Side-chain swaps in a nanobody against a DUF4325 protein

The target was a DUF4325 domain-containing protein from Bacteroidota.

Target sequence: MTINFSHFGTHLGTRFLGETVRKDIEQALVIEALVVFDFSGVEFISHSFADECFGKLLLSMKIEELKSKTTFKDASILVKRTIAFALKERLLQLETA

Starting nanobody, numbered sequentially rather than by an antibody scheme: EVQLVESGGGLVQPGRSLTLSCAASGFTFDDYMMTWYRQAPGKQRELVAFIFDESAGYADSVKGRFTISRDNAKNSIYLQMNSLRPEDTALYYCAAQSIEEWRRPHDKIYWGQGTQVTVSS

Computed backbone of the complex, before any changes:
Amino acid sequence: MTINFSHFGTHLGTRFLGETVRKDIEQALVIEALVVFDFSGVEFISHSFADECFGKLLLSMKIEELKSKTTFKDASILVKRTIAFALKERLLQLETA
Amino acid sequence: EVQLVESGGGLVQPGRSLTLSCAASGFTFDDYMMTWYRQAPGKQRELVAFIFDESAGYADSVKGRFTISRDNAKNSIYLQMNSLRPEDTALYYCAAQSIEEWRRPHDKIYWGQGTQVTVSS
Repeated sequence: MTINFSHFGTHLGTRFLGETVRKDIEQALVIEALVVFDFSGVEFISHSFADECFGKLLLSMKIEELKSKTTFKDASILVKRTIAFALKERLLQLETA
Repeated sequence: EVQLVESGGGLVQPGRSLTLSCAASGFTFDDYMMTWYRQAPGKQRELVAFIFDESAGYADSVKGRFTISRDNAKNSIYLQMNSLRPEDTALYYCAAQSIEEWRRPHDKIYWGQGTQVTVSS
């Protein structure tokens, strides 16, 4: 299954949008063996979007599981860096418990 | 090929400061997320701080006391540890993870051997 992020715009900036897409990802991960995050045409994502959409996935699954069930397509280095930062922040919160 | 070497650990009294260093070789430092971990006896390893580009994050237990920094010219990262407490006693290691290799569970994380920090009266 492929989630095309440019469907939501070229600049993805809100927590509301991040939550909406995260719920779609969570549903897909229940059913599919692999979910592809397609960032073709996406120029920017905010830290808020990245945390709400991707960071909060770690509230219900381990990072190793997430990496094994997902992959990126056509994500710029800037987009990848923003997502990686959000995930690492959540790992810090979860590991201090 | 990739090597991470920690240094700067030691025995210090509570309330004192210590600076850890991690020197890296065998890779381009700029594209790695660099992380300090620690492991106390009988406990699981925990994340302490990370740095990527110009941004850093900290565990709540060290926020305001520890500062991570990097020096690209020396291919090194540092952890400034202030107001040390007995609970900071641990083996501290640096780690490097490339962000370019997301897709596989075997994403390589390069680890140092660690440097011991002991905070005791």

Every structure here, and every call on whether a swap strengthened, weakened or preserved binding, was computed rather than measured.

Trial 1 swapped the binder's Arg103 to Ser in CDR3. The starting design had no reliable placement on the target, so the arginine's contacts were unknown. The variant seemed, by prediction, to bind about as strongly as the start. Its placement was also uncertain, and the start remained the incumbent, the best design so far.

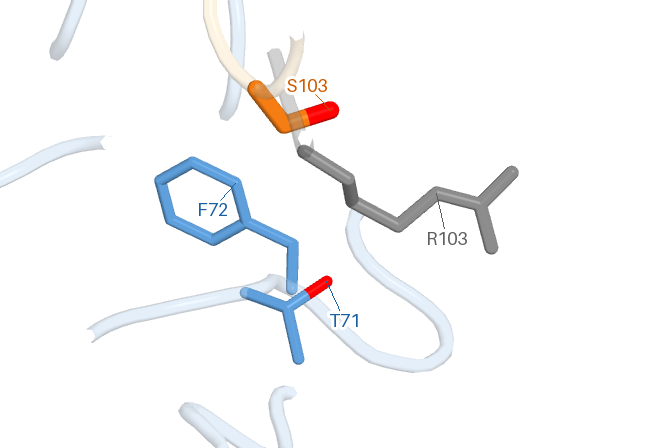
Arg103 to Ser near target Thr71 and Phe72, with the old side chain gray, the new one orange and target residues blue. Only one of the repeated predictions is pictured each time, with dashes for its possible hydrogen bonds; the text counts only contacts that most of the models share.

Trial 2 swapped Ser55 to Ile and Ala56 to Trp in CDR2, where neither had known partners. With both made, the binder was expected to grip more loosely than the incumbent. No trustworthy pose emerged to explain why.

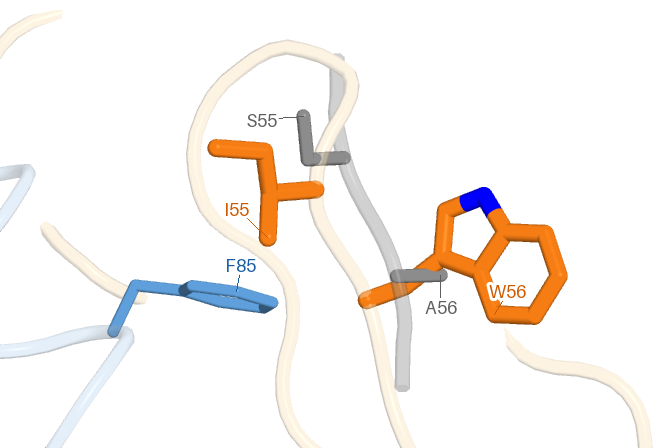
Ser55 to Ile and Ala56 to Trp, with target Phe85.

Trial 3 made Ser55 to Ile alone, on the same unplaced design. The predicted binding outlook was negative. Isoleucine was therefore unfavorable here even without the tryptophan, though the structure was again too uncertain to give a reason.

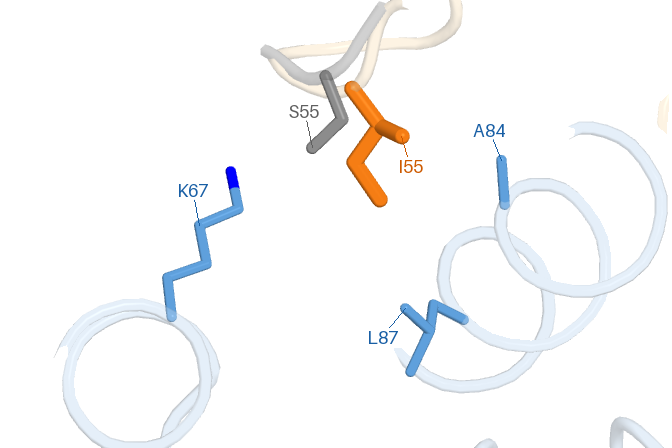
Ser55 to Ile, with the old binder laid onto the new pose, near target Lys67, Ala84 and Leu87.

Trial 4 combined Gly57 to Ser in CDR2 with Arg103 to Leu in CDR3, both without assignable contacts beforehand. Following these swaps, predicted binding was greatly enhanced, and the variant became the incumbent. In a now credible pose, Ser57 hydrogen-bonded to target Glu89, and Leu103 rested against target Phe72, Lys80 and Ala84. A hydroxyl for the acid and a greasy side chain for a largely nonpolar patch both made sense, but this trial could not divide the credit.

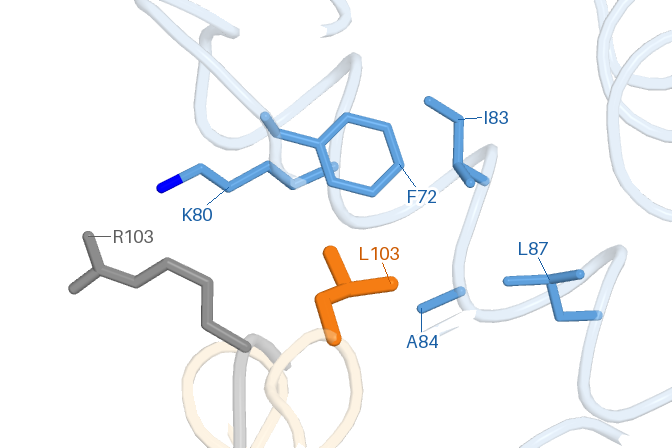
Arg103 to Leu, with the old binder laid onto the new pose, among target Phe72, Lys80, Ile83, Ala84 and Leu87.

Trial 5 swapped binder Ser55, which lay against target Phe85, to Leu. The variant appeared in the prediction to bind about as well as the incumbent, which stayed. Leucine met the same phenylalanine, so its extra carbons apparently added little.

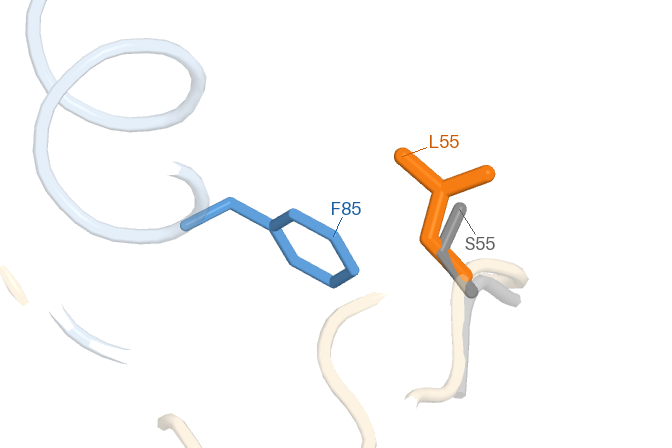
Ser55 to Leu beside target Phe85.

Trial 6 swapped binder Leu103 to Gln, at the patch formed by target Phe72 on a strand and Lys80 and Ala84 on a helix. Once that was done, the expected grip was looser than the incumbent's. Glutamine only grazed target Lys67. Binder Trp102 picked up target Phe72 but lost its contact with Lys88 and its backbone hydrogen bond to Lys67. The polar amide probably suited the patch poorly, suggesting that leucine mattered in its own right.

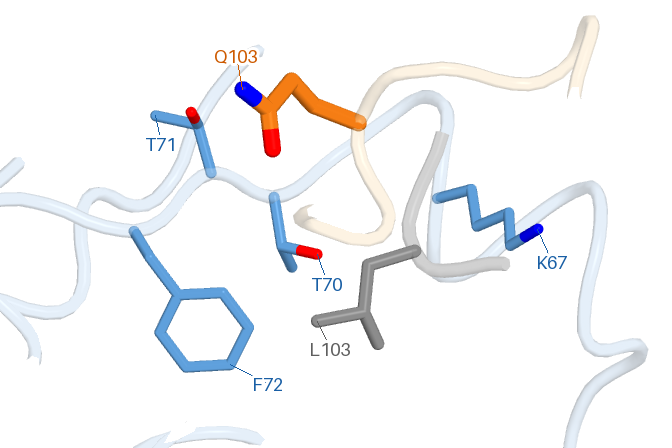
Leu103 to Gln, with the old binder laid onto the new pose, near target Lys67, Thr70, Thr71 and Phe72.

Trial 7 swapped Phe52 to Ile in CDR2, where the ring had leaned on target Arg81. The computed outlook was strongly positive, and this became the incumbent. Isoleucine touched target Arg81, Ala84 and Phe85, while neighboring binder Asp53 gained packing and a salt bridge with that arginine. Binder Met33 and Ile99 gave up some packing. The smaller, branched side chain likely fitted the helix surface better and let the charges meet.

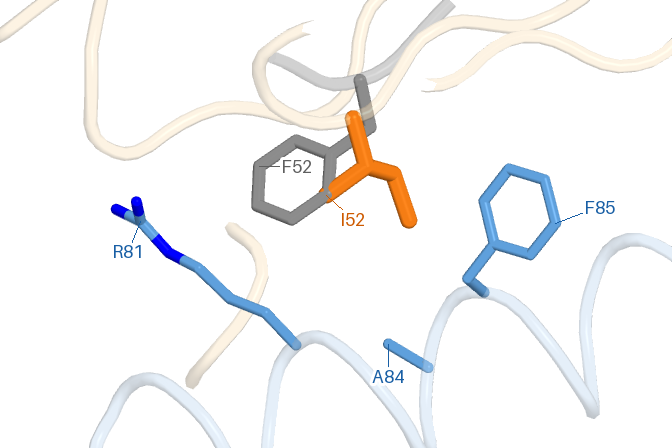
Phe52 to Ile against target Arg81, Ala84 and Phe85.

Trial 8 swapped Glu100 to Asp and Pro105 to Arg in CDR3. The glutamate had packed and formed a salt bridge with target Lys80, and the proline had touched target Lys67. After both swaps, predicted binding was essentially unaltered, and neither was kept. Asp100 retained the salt bridge and Arg105 reached target Lys67 and Ser68, while binder Gln97 lost its hydrogen bond to target Lys88. Small gains and losses may have cancelled.

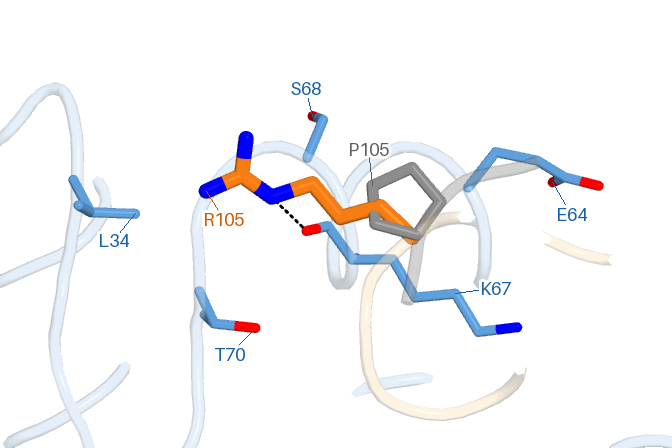
Pro105 to Arg, with target Leu34, Glu64, Lys67, Ser68 and Thr70.

Trial 9 swapped binder Ile52, seated against target Arg81, Ala84 and Phe85, to Tyr. As modelled, the variant seemed to bind far less strongly than the incumbent. Tyrosine hydrogen-bonded to target Arg81 but missed Ala84, and binder Asp30 and Asp53 lost their hold on the arginine. Since phenylalanine had also fared poorly, an aromatic ring was probably too bulky here.

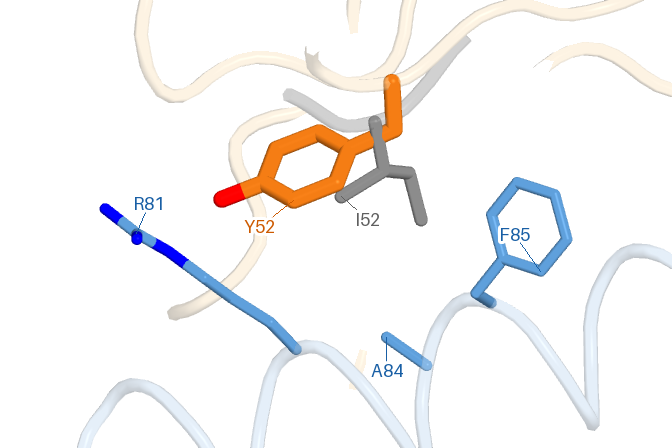
Ile52 to Tyr against target Arg81, Ala84 and Phe85.

Trial 10 swapped Asp30 to Glu in CDR1, at a backbone hydrogen bond to target Arg81. With this swap made, the binder was expected to hold about as tightly as the incumbent, which stayed. The bond persisted, presumably because it did not depend on side-chain length.

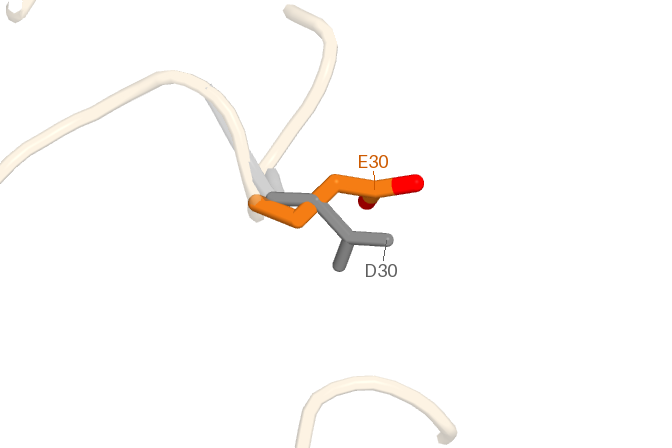
Asp30 to Glu, with no target residue close enough to draw.

Trial 11 swapped Gln97 in CDR3, a hydrogen-bond partner of target Lys88, to Glu. The predicted outlook was neutral, so glutamine stayed. The hydrogen bond became a salt bridge, but the cost of taking water away from a charged group may have offset the added attraction.

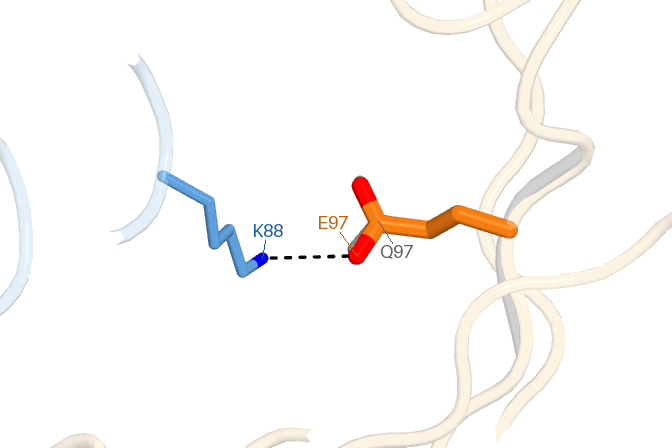
Gln97 to Glu beside target Lys88.

Trial 12 swapped binder Ser55, still against target Phe85, to Met. Following the swap, computed binding was about the same, and the incumbent stood. Methionine reached target His47 as well as Phe85. As with leucine, more nonpolar surface here apparently bought little.

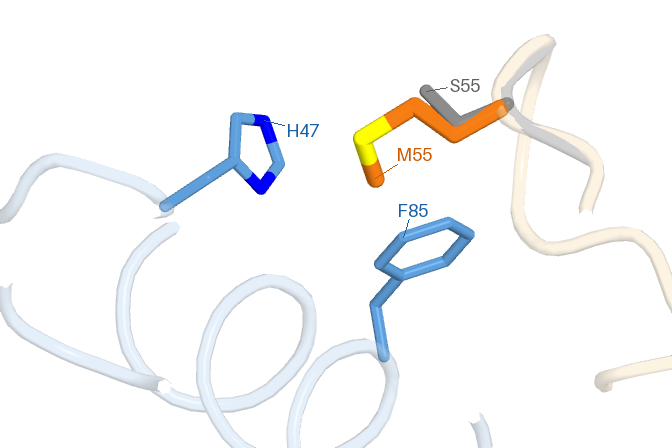
Ser55 to Met with target His47 and Phe85.

Trial 13 swapped Trp102 to Phe in CDR3. Tryptophan had nestled among target Ala84, Leu87, Lys88 and Leu91, with a backbone hydrogen bond to Lys67. The variant was predicted to bind more strongly than the incumbent and replaced it. Phenylalanine kept those contacts and added target Ile63, while binder Arg104 gained a backbone hydrogen bond to target Lys67. The smaller ring probably let the loop settle more snugly.

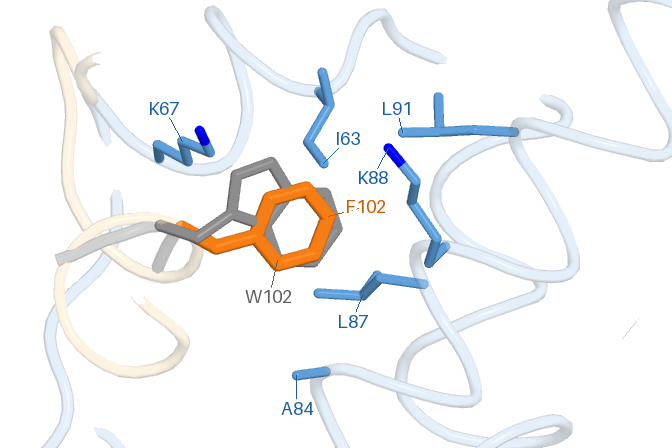
Trp102 to Phe among target Ile63, Lys67, Ala84, Leu87, Lys88 and Leu91.

Trial 14 swapped Phe50 to Tyr in CDR2, where the ring had covered target Phe85, Lys88, Glu89 and Leu92. Once the hydroxyl was added, the expected grip was far looser than the incumbent's. Tyrosine hydrogen-bonded to target Glu89 and to the backbone of Phe85 and Glu89, but no longer packed against Glu89 or Leu92. Binder Leu47 and Ser57 lost packing too. The new bonds likely could not repay the disruption of a close fit.

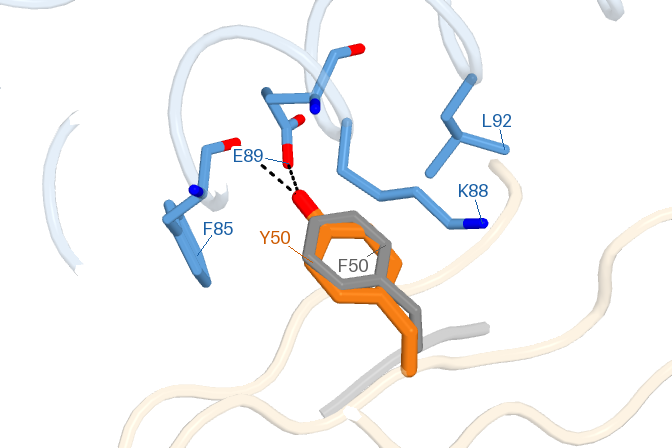
Phe50 to Tyr against target Phe85, Lys88, Glu89 and Leu92.

Trial 15 swapped binder Ser57, which had touched and hydrogen-bonded to target Glu89, to Ile. The computed outlook was strongly negative. Isoleucine contacted target Phe85, Glu89 and Leu92 but lacked the hydrogen bond. Framework hydrogen bonds also vanished, from Tyr37 to target Lys88 and from Leu47 to target Glu95. Nonpolar bulk beside the acid may have both removed its partner and nudged the binder out of position.

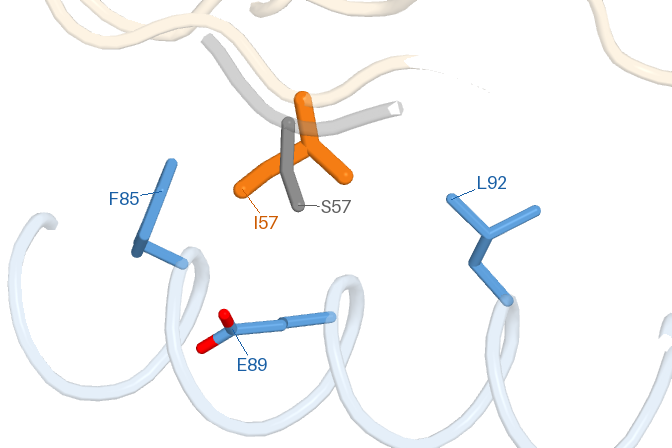
Ser57 to Ile with target Phe85, Glu89 and Leu92.

Trial 16 swapped Phe50 to Gly in CDR2 and Ile99 to Leu in CDR3. The ring had spanned target Phe85, Lys88, Glu89 and Leu92, and the isoleucine had touched target Arg81. Afterward, predicted binding was greatly reduced. Leu99 still met the arginine, but Gly50 merely brushed target Leu92, and binder Ser57 lost its hydrogen bond. Losing the ring was the likelier cause, although neither swap was tested alone.

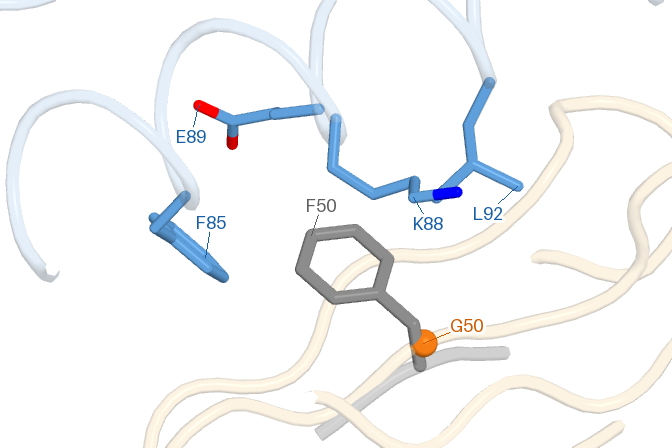
Phe50 to Gly with target Phe85, Lys88, Glu89 and Leu92.

Trial 17 swapped Thr35 in CDR1, which had scarcely reached target Lys88, to Trp. By prediction, the variant seemed to bind less strongly than the incumbent. Tryptophan pressed against that lysine, but binder Tyr37 lost its hydrogen bond there. Binder Phe102 also parted from target Ile63, and binder Asp107 lost its salt bridge to target Lys67. The large ring probably crowded the interface.

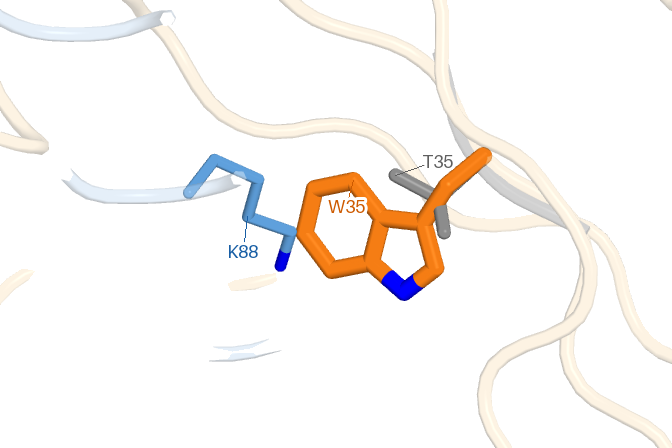
Thr35 to Trp beside target Lys88.

The best design overall came from trial 13. It carried Phe52 to Ile, Gly57 to Ser, Trp102 to Phe and Arg103 to Leu, had a confidently modelled interface, and was predicted to bind far better than the start.

Final sequence: EVQLVESGGGLVQPGRSLTLSCAASGFTFDDYMMTWYRQAPGKQRELVAFIIDESASYADSVKGRFTISRDNAKNSIYLQMNSLRPEDTALYYCAAQSIEEFLRPHDKIYWGQGTQVTVSS

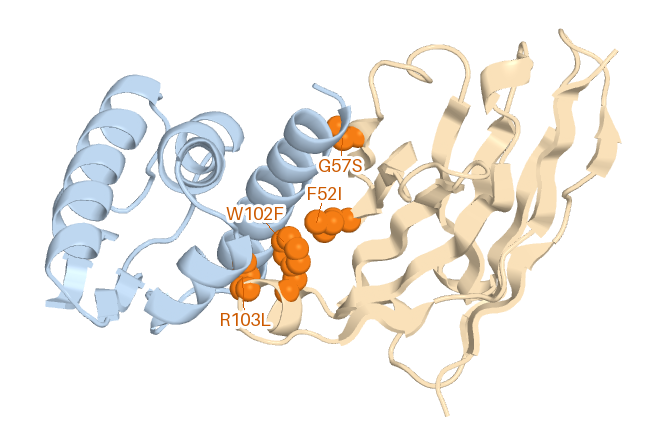
The whole final complex, with the target pale blue, the binder pale orange and side chains that differ from the start as orange spheres.

Overall, the predictions favored well-sized nonpolar side chains along the target's helical face from Lys80 to Leu92. On the binder, that meant phenylalanine at 50, isoleucine rather than an aromatic at 52, phenylalanine rather than tryptophan at 102, and leucine at 103 reaching target Phe72. Around this core, the favored design paired a small Ser57 with target Glu89 and Tyr37 with target Lys88. Its acids met the target's bases, with Asp31 and Asp53 at target Arg81, Glu100 at target Lys80 and Asp107 at target Lys67, though no trial removed those charges to test them.

The predictions disfavored tyrosine and probably glycine at binder position 50, a polar side chain at 103, and added bulk at 35 or 57. The swaps tried at 30, 55, 97, 100 and 105 offered no gain. A new hydrogen bond or extra packing tended to lower predicted binding when it came at the expense of the fit around it.